A nanobody against a Sphingomonas peptidoglycan endopeptidase

The binder covers a largely helical surface of a Sphingomonas peptidoglycan endopeptidase, where a patch of alanines lies among charged side chains and neighbouring loops. All structures and binding effects here are computed, with nothing measured experimentally.

The target, possibly one domain of the enzyme: MTTFATGPRPPPGKEEECIAAARAAIGVRFRVHGRSPDFGLDCVGLAALAARAAGFAGEIPGNYALRGGDAATLVARFDASGLVRCPSVPGAIALFETGPAQFHLAVLVPGGIVHADAMLRRVVERPGDAPWPTLGCWCVRGE

The starting nanobody: EVQLVESGGGVVQPGGSLRLSCVASRITFSLIAIAWYRQTPGNQRDWLATITSNGRTYYADSVKGRFTVSRDNAKNTVYLQMNSLRPEDTALYYCRDIFRLYWGQGTLVTVSS

A model of the two together, with the target as the first chain:
Amino acid sequence: MTTFATGPRPPPGKEEECIAAARAAIGVRFRVHGRSPDFGLDCVGLAALAARAAGFAGEIPGNYALRGGDAATLVARFDASGLVRCPSVPGAIALFETGPAQFHLAVLVPGGIVHADAMLRRVVERPGDAPWPTLGCWCVRGE
Amino acid sequence: EVQLVESGGGVVQPGGSLRLSCVASRITFSLIAIAWYRQTPGNQRDWLATITSNGRTYYADSVKGRFTVSRDNAKNTVYLQMNSLRPEDTALYYCRDIFRLYWGQGTLVTVSS
């Protein structure tokens, strides 16, 4: 039985948990539609892994082709996902437009991004600003 | 199915130290990433620290400088070294396989004078 002398402490930031989980996945193999670090991850799988580690119970939108989708519809799905709109800060899940009707997800970290890179065939940390326009950022809701 | 067992909890005075252990079984340990959490009654579990399969470490701001996470692959064990303990560190402490989202059973730490 636990006895506490003081009231509950505020939880640590969900941002730090997202960052640490994303960085733990560096080196995991890229796999189209991959949702498991044992078999591989795509950008949706990486974002989901990070968000779930931080306590997110919903689904990351990603039941669409990364080509041919609609930016406004995708942003609306993120707004409805249970994640919270937040600034472009470390710990956020960022949605990028990589080309016409092409989209990508990354986890923002201090000094760069972590993402599942199809060209490099693995999860990597890329230093610096992402090379794509940002459509929006979402964070796991804190207490 | 991975199995995680925490141990090393106990009662300690403020300013004291404890080392918690998390022993993993039924998995290739070199492929596991472990996070430590703690929970007080009526609250969500708070993330404290993560150690990756290759030994990189990350810490919550609330414990940086006081807690250190480490791993011993020969023993399939992750440790949480807790120094400069305070009464507000009193909690149930859990380790978690962050890839498989599996939780251990927890070990109790009480910090009181």

Numbering runs sequentially along each chain, not by an antibody scheme. Every mutation is in the binder, and each mutant is built from the running best and compared with it, beginning with the starting nanobody.

Problem 1. What does Tyr58→Ile do in CDR2? Solution. Predicted affinity is lower, so the starting design stays. Tyr58 rests against target Arg23, whereas the mutant has no reliable placement. A short, branched isoleucine may lack the reach to cover that arginine.

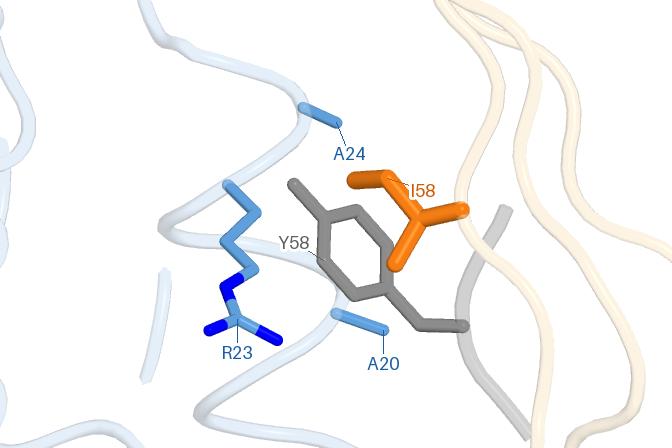
Tyr58→Ile near target Ala20, Arg23 and Ala24, with the old side chain gray, the new one orange and target residues blue. Dashes in these pictures mark polar contacts in a single prediction; the description keeps to bonds found in a majority of the models.

Problem 2. How does Thr50→Tyr, also in CDR2, fare? Solution. It underperforms badly in silico and is dropped. Thr50 only grazes target Ala20, and with tyrosine the binding position becomes uncertain. There may be too little room for a ring against the helix here.

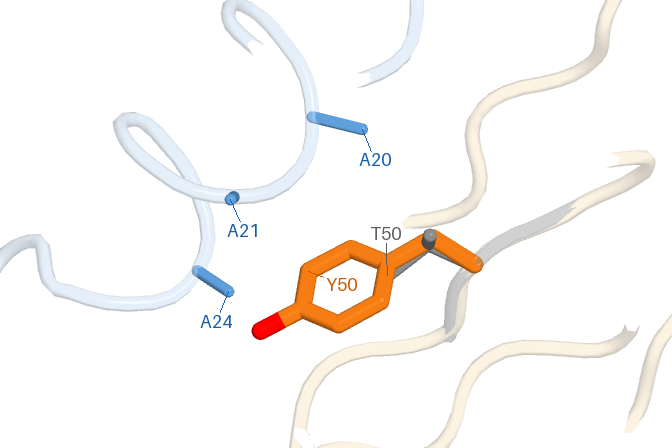
Thr50→Tyr, overlaid on the earlier pose, near target Ala20, Ala21 and Ala24.

Problem 3. What follows from Leu101→Phe in CDR3? Solution. The predicted effect is strongly negative, and leucine stays. Leu101 lies against target Arg52, but the mutant does not dock convincingly. The larger, rigid ring may fit poorly beside the arginine.

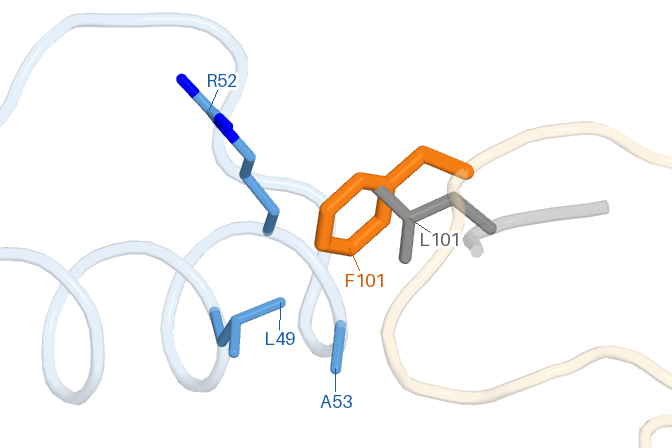
Leu101→Phe near target Leu49, Arg52 and Ala53.

Problem 4. How does Tyr58→His + Arg100→Ser, spanning CDR2 and CDR3, compare? Solution. By the model, this mutant is much less likely to bind, and it is discarded. Tyr58 leans on target Arg23 and Arg100 forms a salt bridge with target Asp38, while the mutant's placement is unresolved. Serine cannot replace that charge pair, though either mutation could be responsible.

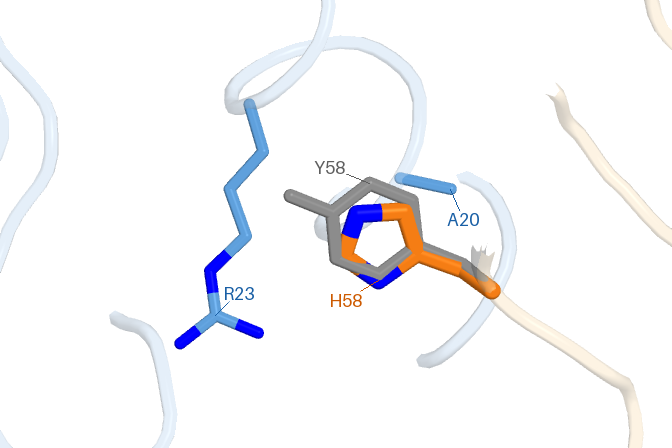
Tyr58→His, overlaid on the earlier pose, near target Ala20 and Arg23.

Problem 5. What comes of Thr50→Glu + Arg100→Asn? Solution. Predicted affinity is far lower, so neither is kept. No dependable complex emerges. Glutamate brings a charge where threonine brushes target Ala20, and neutral asparagine cannot form the salt bridge to target Asp38. Both are plausible costs.

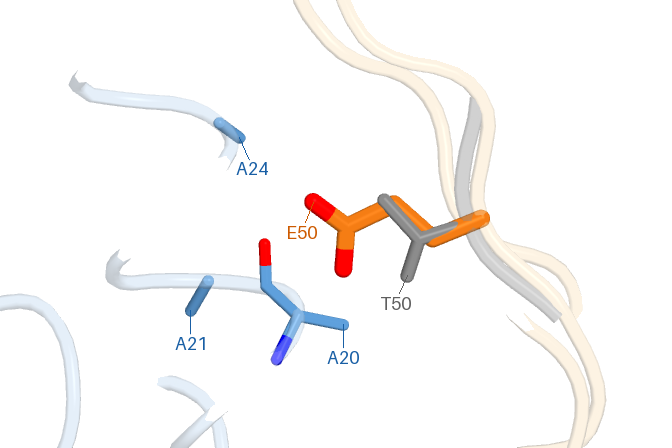
Thr50→Glu, overlaid on the earlier pose, near target Ala20, Ala21 and Ala24.

Problem 6. What is the effect of Tyr58→Met + Arg96→Tyr, the latter in CDR3? Solution. The pair underperforms by a wide margin in silico, leaving the starting design in place. In that design Tyr58 meets target Arg23, and Arg96 hydrogen-bonds to the backbone of target Ala53. The mutant has no trustworthy pose, and this result alone cannot apportion the blame.

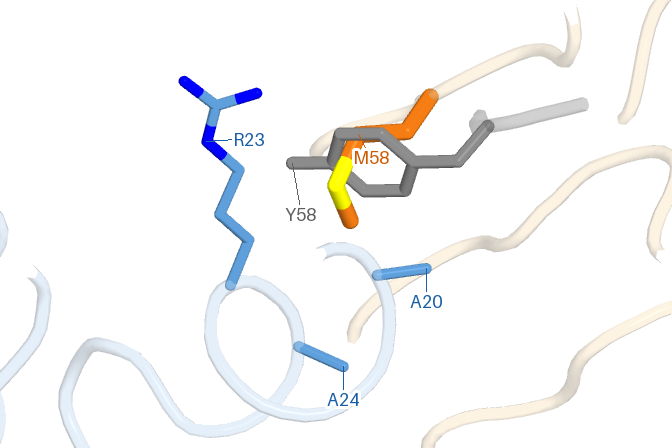
Tyr58→Met near target Ala20, Arg23 and Ala24.

Problem 7. How does Ile34→Leu + Ile98→Phe, in CDR1 and CDR3, fare? Solution. Predicted affinity is higher, and this becomes the running best. Ile98 contacts target Ala21, while Phe98 spreads across Ala20, Ala21, Ala24 and Ala53. The binder shifts, and its Ala33 takes over from Thr52 against target Ala24. Broader nonpolar coverage may help, but so may Leu34, although neither residue at 34 makes a lasting target contact.

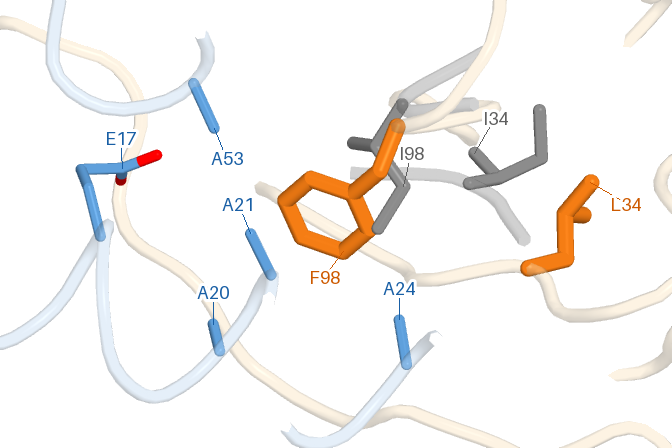
Ile98→Phe + Ile34→Leu, shown with target Glu17, Ala20, Ala21, Ala24 and Ala53.

Problem 8. What does Leu101→Lys do? Solution. The mutant is far less likely to bind, by the model, and is set aside. Leucine's contact with target Arg52 gives way to an uncertain pose. Repulsion between lysine and that arginine is a reasonable explanation.

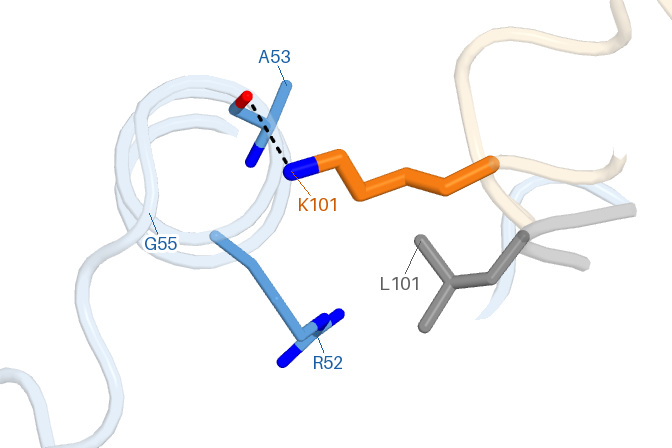
Leu101→Lys near target Arg52, Ala53 and Gly55.

Problem 9. What follows from Ser53→Arg + Leu101→Asp, in CDR2 and CDR3? Solution. The predicted effect is strongly positive, and both mutations carry forward. Ser53 skims target Ile26, and Arg53 extends this light touch to Gly27 and Val28. Asp101 gives up leucine's packing on target Arg52 without gaining a stable partner. An acid may suit that positive neighbourhood, but the contacts do not explain so large a gain.

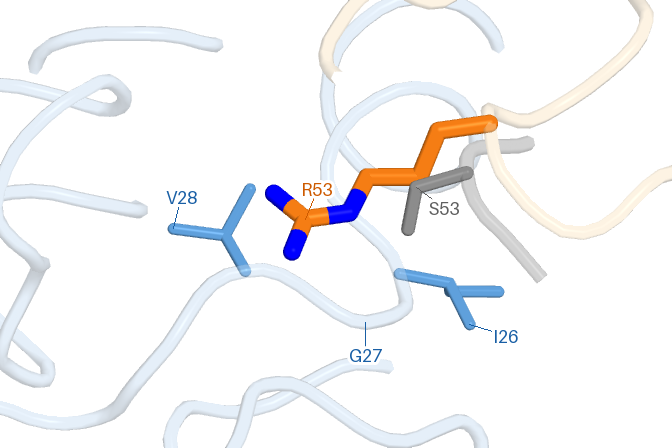
Ser53→Arg near target Ile26, Gly27 and Val28.

Problem 10. How does Arg53→Gln + Arg96→Glu compare? Solution. Predicted affinity falls sharply, and both arginines stay. Arg53 only brushes the target loop, but Arg96 now forms a salt bridge with target Glu17 as well as its bond to the Ala53 backbone. The mutant finds no convincing position. Setting an acid opposite Glu17 is the likelier cause, though it is not tested alone.

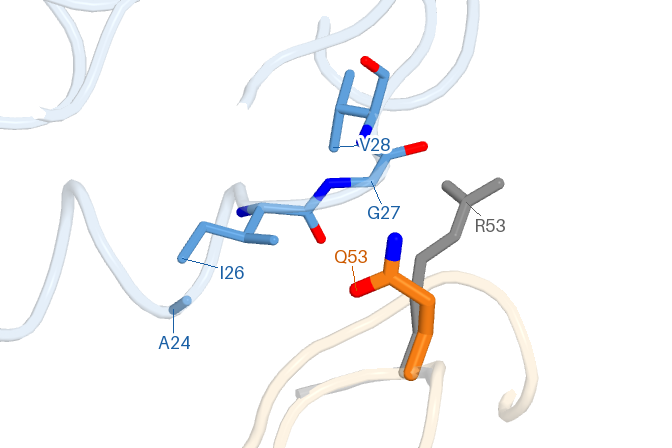
Arg53→Gln, overlaid on the earlier pose, near target Ala24, Ile26, Gly27 and Val28.

Problem 11. What comes of Arg53→Leu + Phe98→Tyr? Solution. Predicted affinity is essentially unchanged, and the running best stands. Leu53 trades a glancing loop contact for packing on target Val28, and Tyr98 covers the same four alanines as phenylalanine. Unless the two effects cancel, position 53 does not need a positive charge.

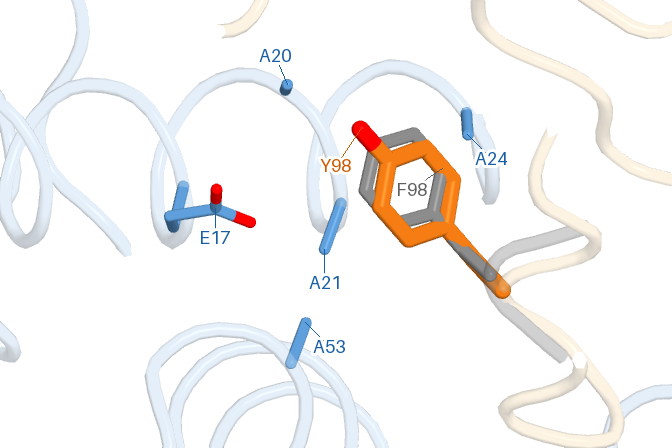
Phe98→Tyr near target Glu17, Ala20, Ala21, Ala24 and Ala53.

Problem 12. What does Thr52→Ser do in CDR2? Solution. It outperforms the running best in silico and replaces it. Thr52 grazes target Arg23, whereas Ser52 sits against target Ala24. Binder Trp47 gains contact with target Glu17, Arg53 hydrogen-bonds to the target Pro37 backbone, and the binder's Asp61 backbone bonds to target Glu16. Binder Ala33 and Thr50 leave target Ala24, and Tyr58 loses a hydrogen bond to target Glu125. Removing a methyl group seems to let the binder settle differently.

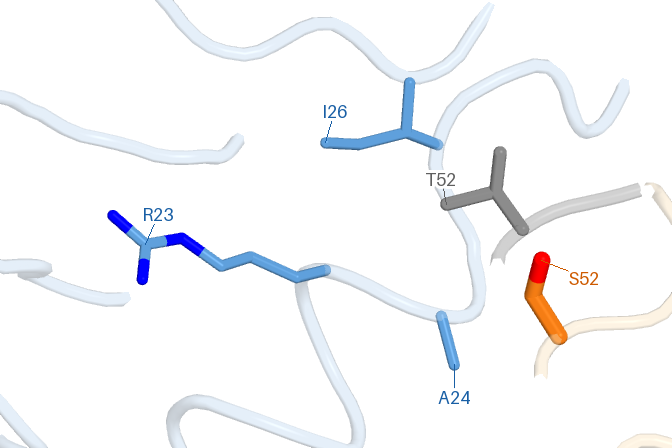
Thr52→Ser near target Arg23, Ala24 and Ile26.

Problem 13. How does Tyr58→Met fare alone? Solution. The predicted effect is about neutral, so tyrosine stays. Methionine keeps the contact with target Arg23 and adds Ala20 and Ala24, suggesting that a long, flexible chain can stand in for the ring. This points to Arg96→Tyr as the liability in mutant 6, although the background has since changed.

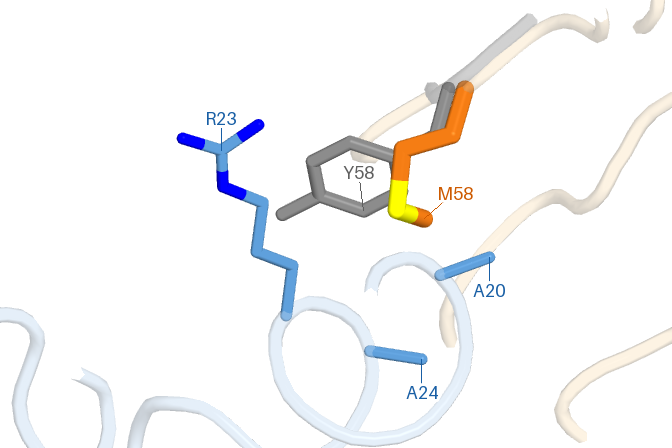
Tyr58→Met near target Ala20, Arg23 and Ala24.

Problem 14. What is the effect of Tyr58→Trp + Phe99→Tyr, in CDR2 and CDR3? Solution. The model makes binding much less likely, and the pair is rejected. Trp58 retains target Arg23 and adds Ile26, while Tyr99 keeps target Pro37 and Leu49 but loses Ala24 and Ala25. Binder Ala33 and Phe98 pick up Ala24, but the Trp47 contact with target Glu17 and the Asp61 bond to target Glu16 disappear. A hydroxyl may suit the nonpolar niche around position 99 poorly, or the bulky tryptophan may displace the binder.

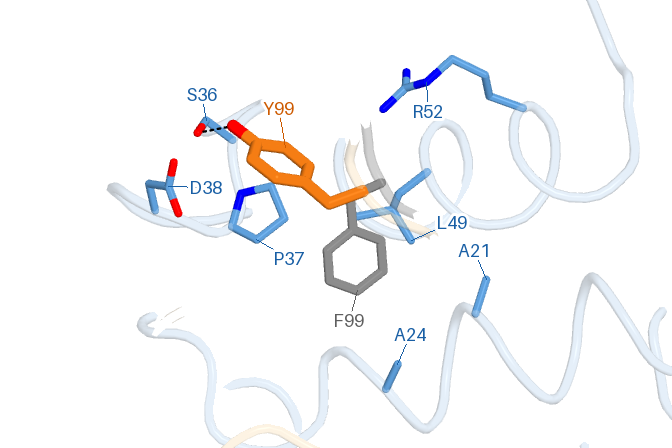
Phe99→Tyr near target Ala21, Ala24, Ser36, Pro37, Asp38, Leu49 and Arg52.

Problem 15. How does Ile32→Leu + Phe98→Ile, in CDR1 and CDR3, compare? Solution. Predicted affinity is higher, and both are kept. Neither residue at 32 holds a target contact. Ile98 retains target Ala21, gives up Ala20 and Ala53, and hydrogen-bonds through its backbone to target Arg52. Binder Tyr37 and Arg96 gain bonds to the backbones of target Ala53 and Arg52 respectively, and Tyr58 reaches target Ala20, while Arg53 loses its bond to target Pro37. The smaller side chain may allow a closer approach, though Leu32 could contribute.

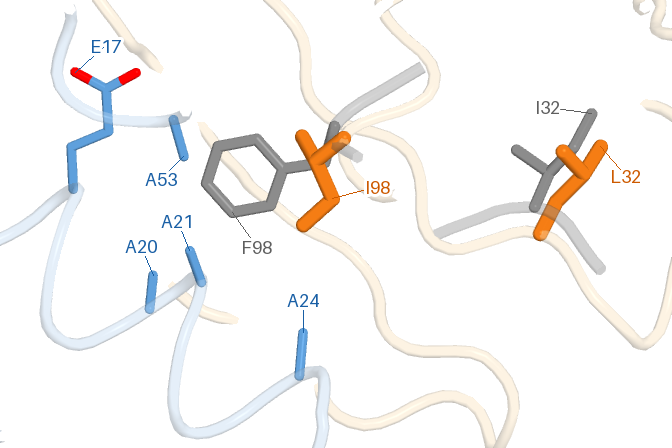
Phe98→Ile + Ile32→Leu, shown with target Glu17, Ala20, Ala21, Ala24 and Ala53.

Mutant 15 is the best overall, with a confidently modelled interface and far higher predicted affinity than the start. It carries Ile32→Leu + Ile34→Leu + Thr52→Ser + Ser53→Arg + Leu101→Asp, and position 98 is isoleucine again.

Its sequence: EVQLVESGGGVVQPGGSLRLSCVASRITFSLLALAWYRQTPGNQRDWLATISRNGRTYYADSVKGRFTVSRDNAKNTVYLQMNSLRPEDTALYYCRDIFRDYWGQGTLVTVSS

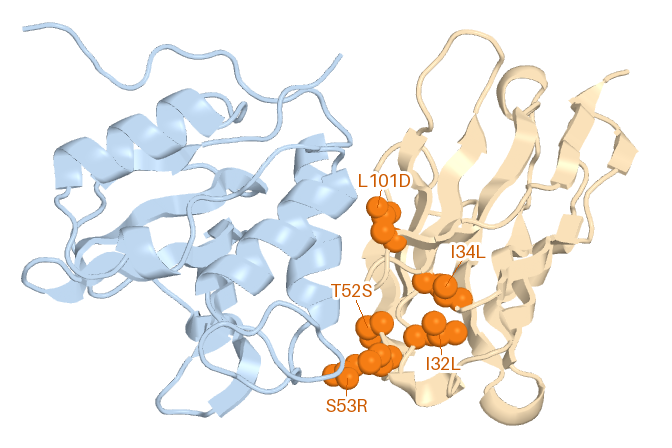
The final complex, with the target pale blue, the binder pale orange and side chains that differ from the start as orange spheres.

The predictions favor a nonpolar centre with complementary charges around it. Binder Phe99 lies among target Ala24, Ala25, Val28, Pro37 and Leu49, and Ile98 covers Ala21, although rings at 98 also work in earlier backgrounds. Framework Tyr37 and Trp47 both rest on target Glu17. Small serine is favored at binder position 52, and tyrosine or methionine at 58, against target Arg23.

For charge, the model favors binder Arg96 facing target Glu17, Arg100 facing Asp38, and Asp101 facing Arg52, all salt bridges in the final complex, though none is tested in isolation. Binder position 53 appears more permissive.

The predictions argue against tyrosine at binder position 50, isoleucine at 58, and phenylalanine or lysine at 101. On the weaker evidence of paired mutations, they also discourage replacing Arg96 or Arg100, placing glutamate at 50, and combining Trp58 with Tyr99.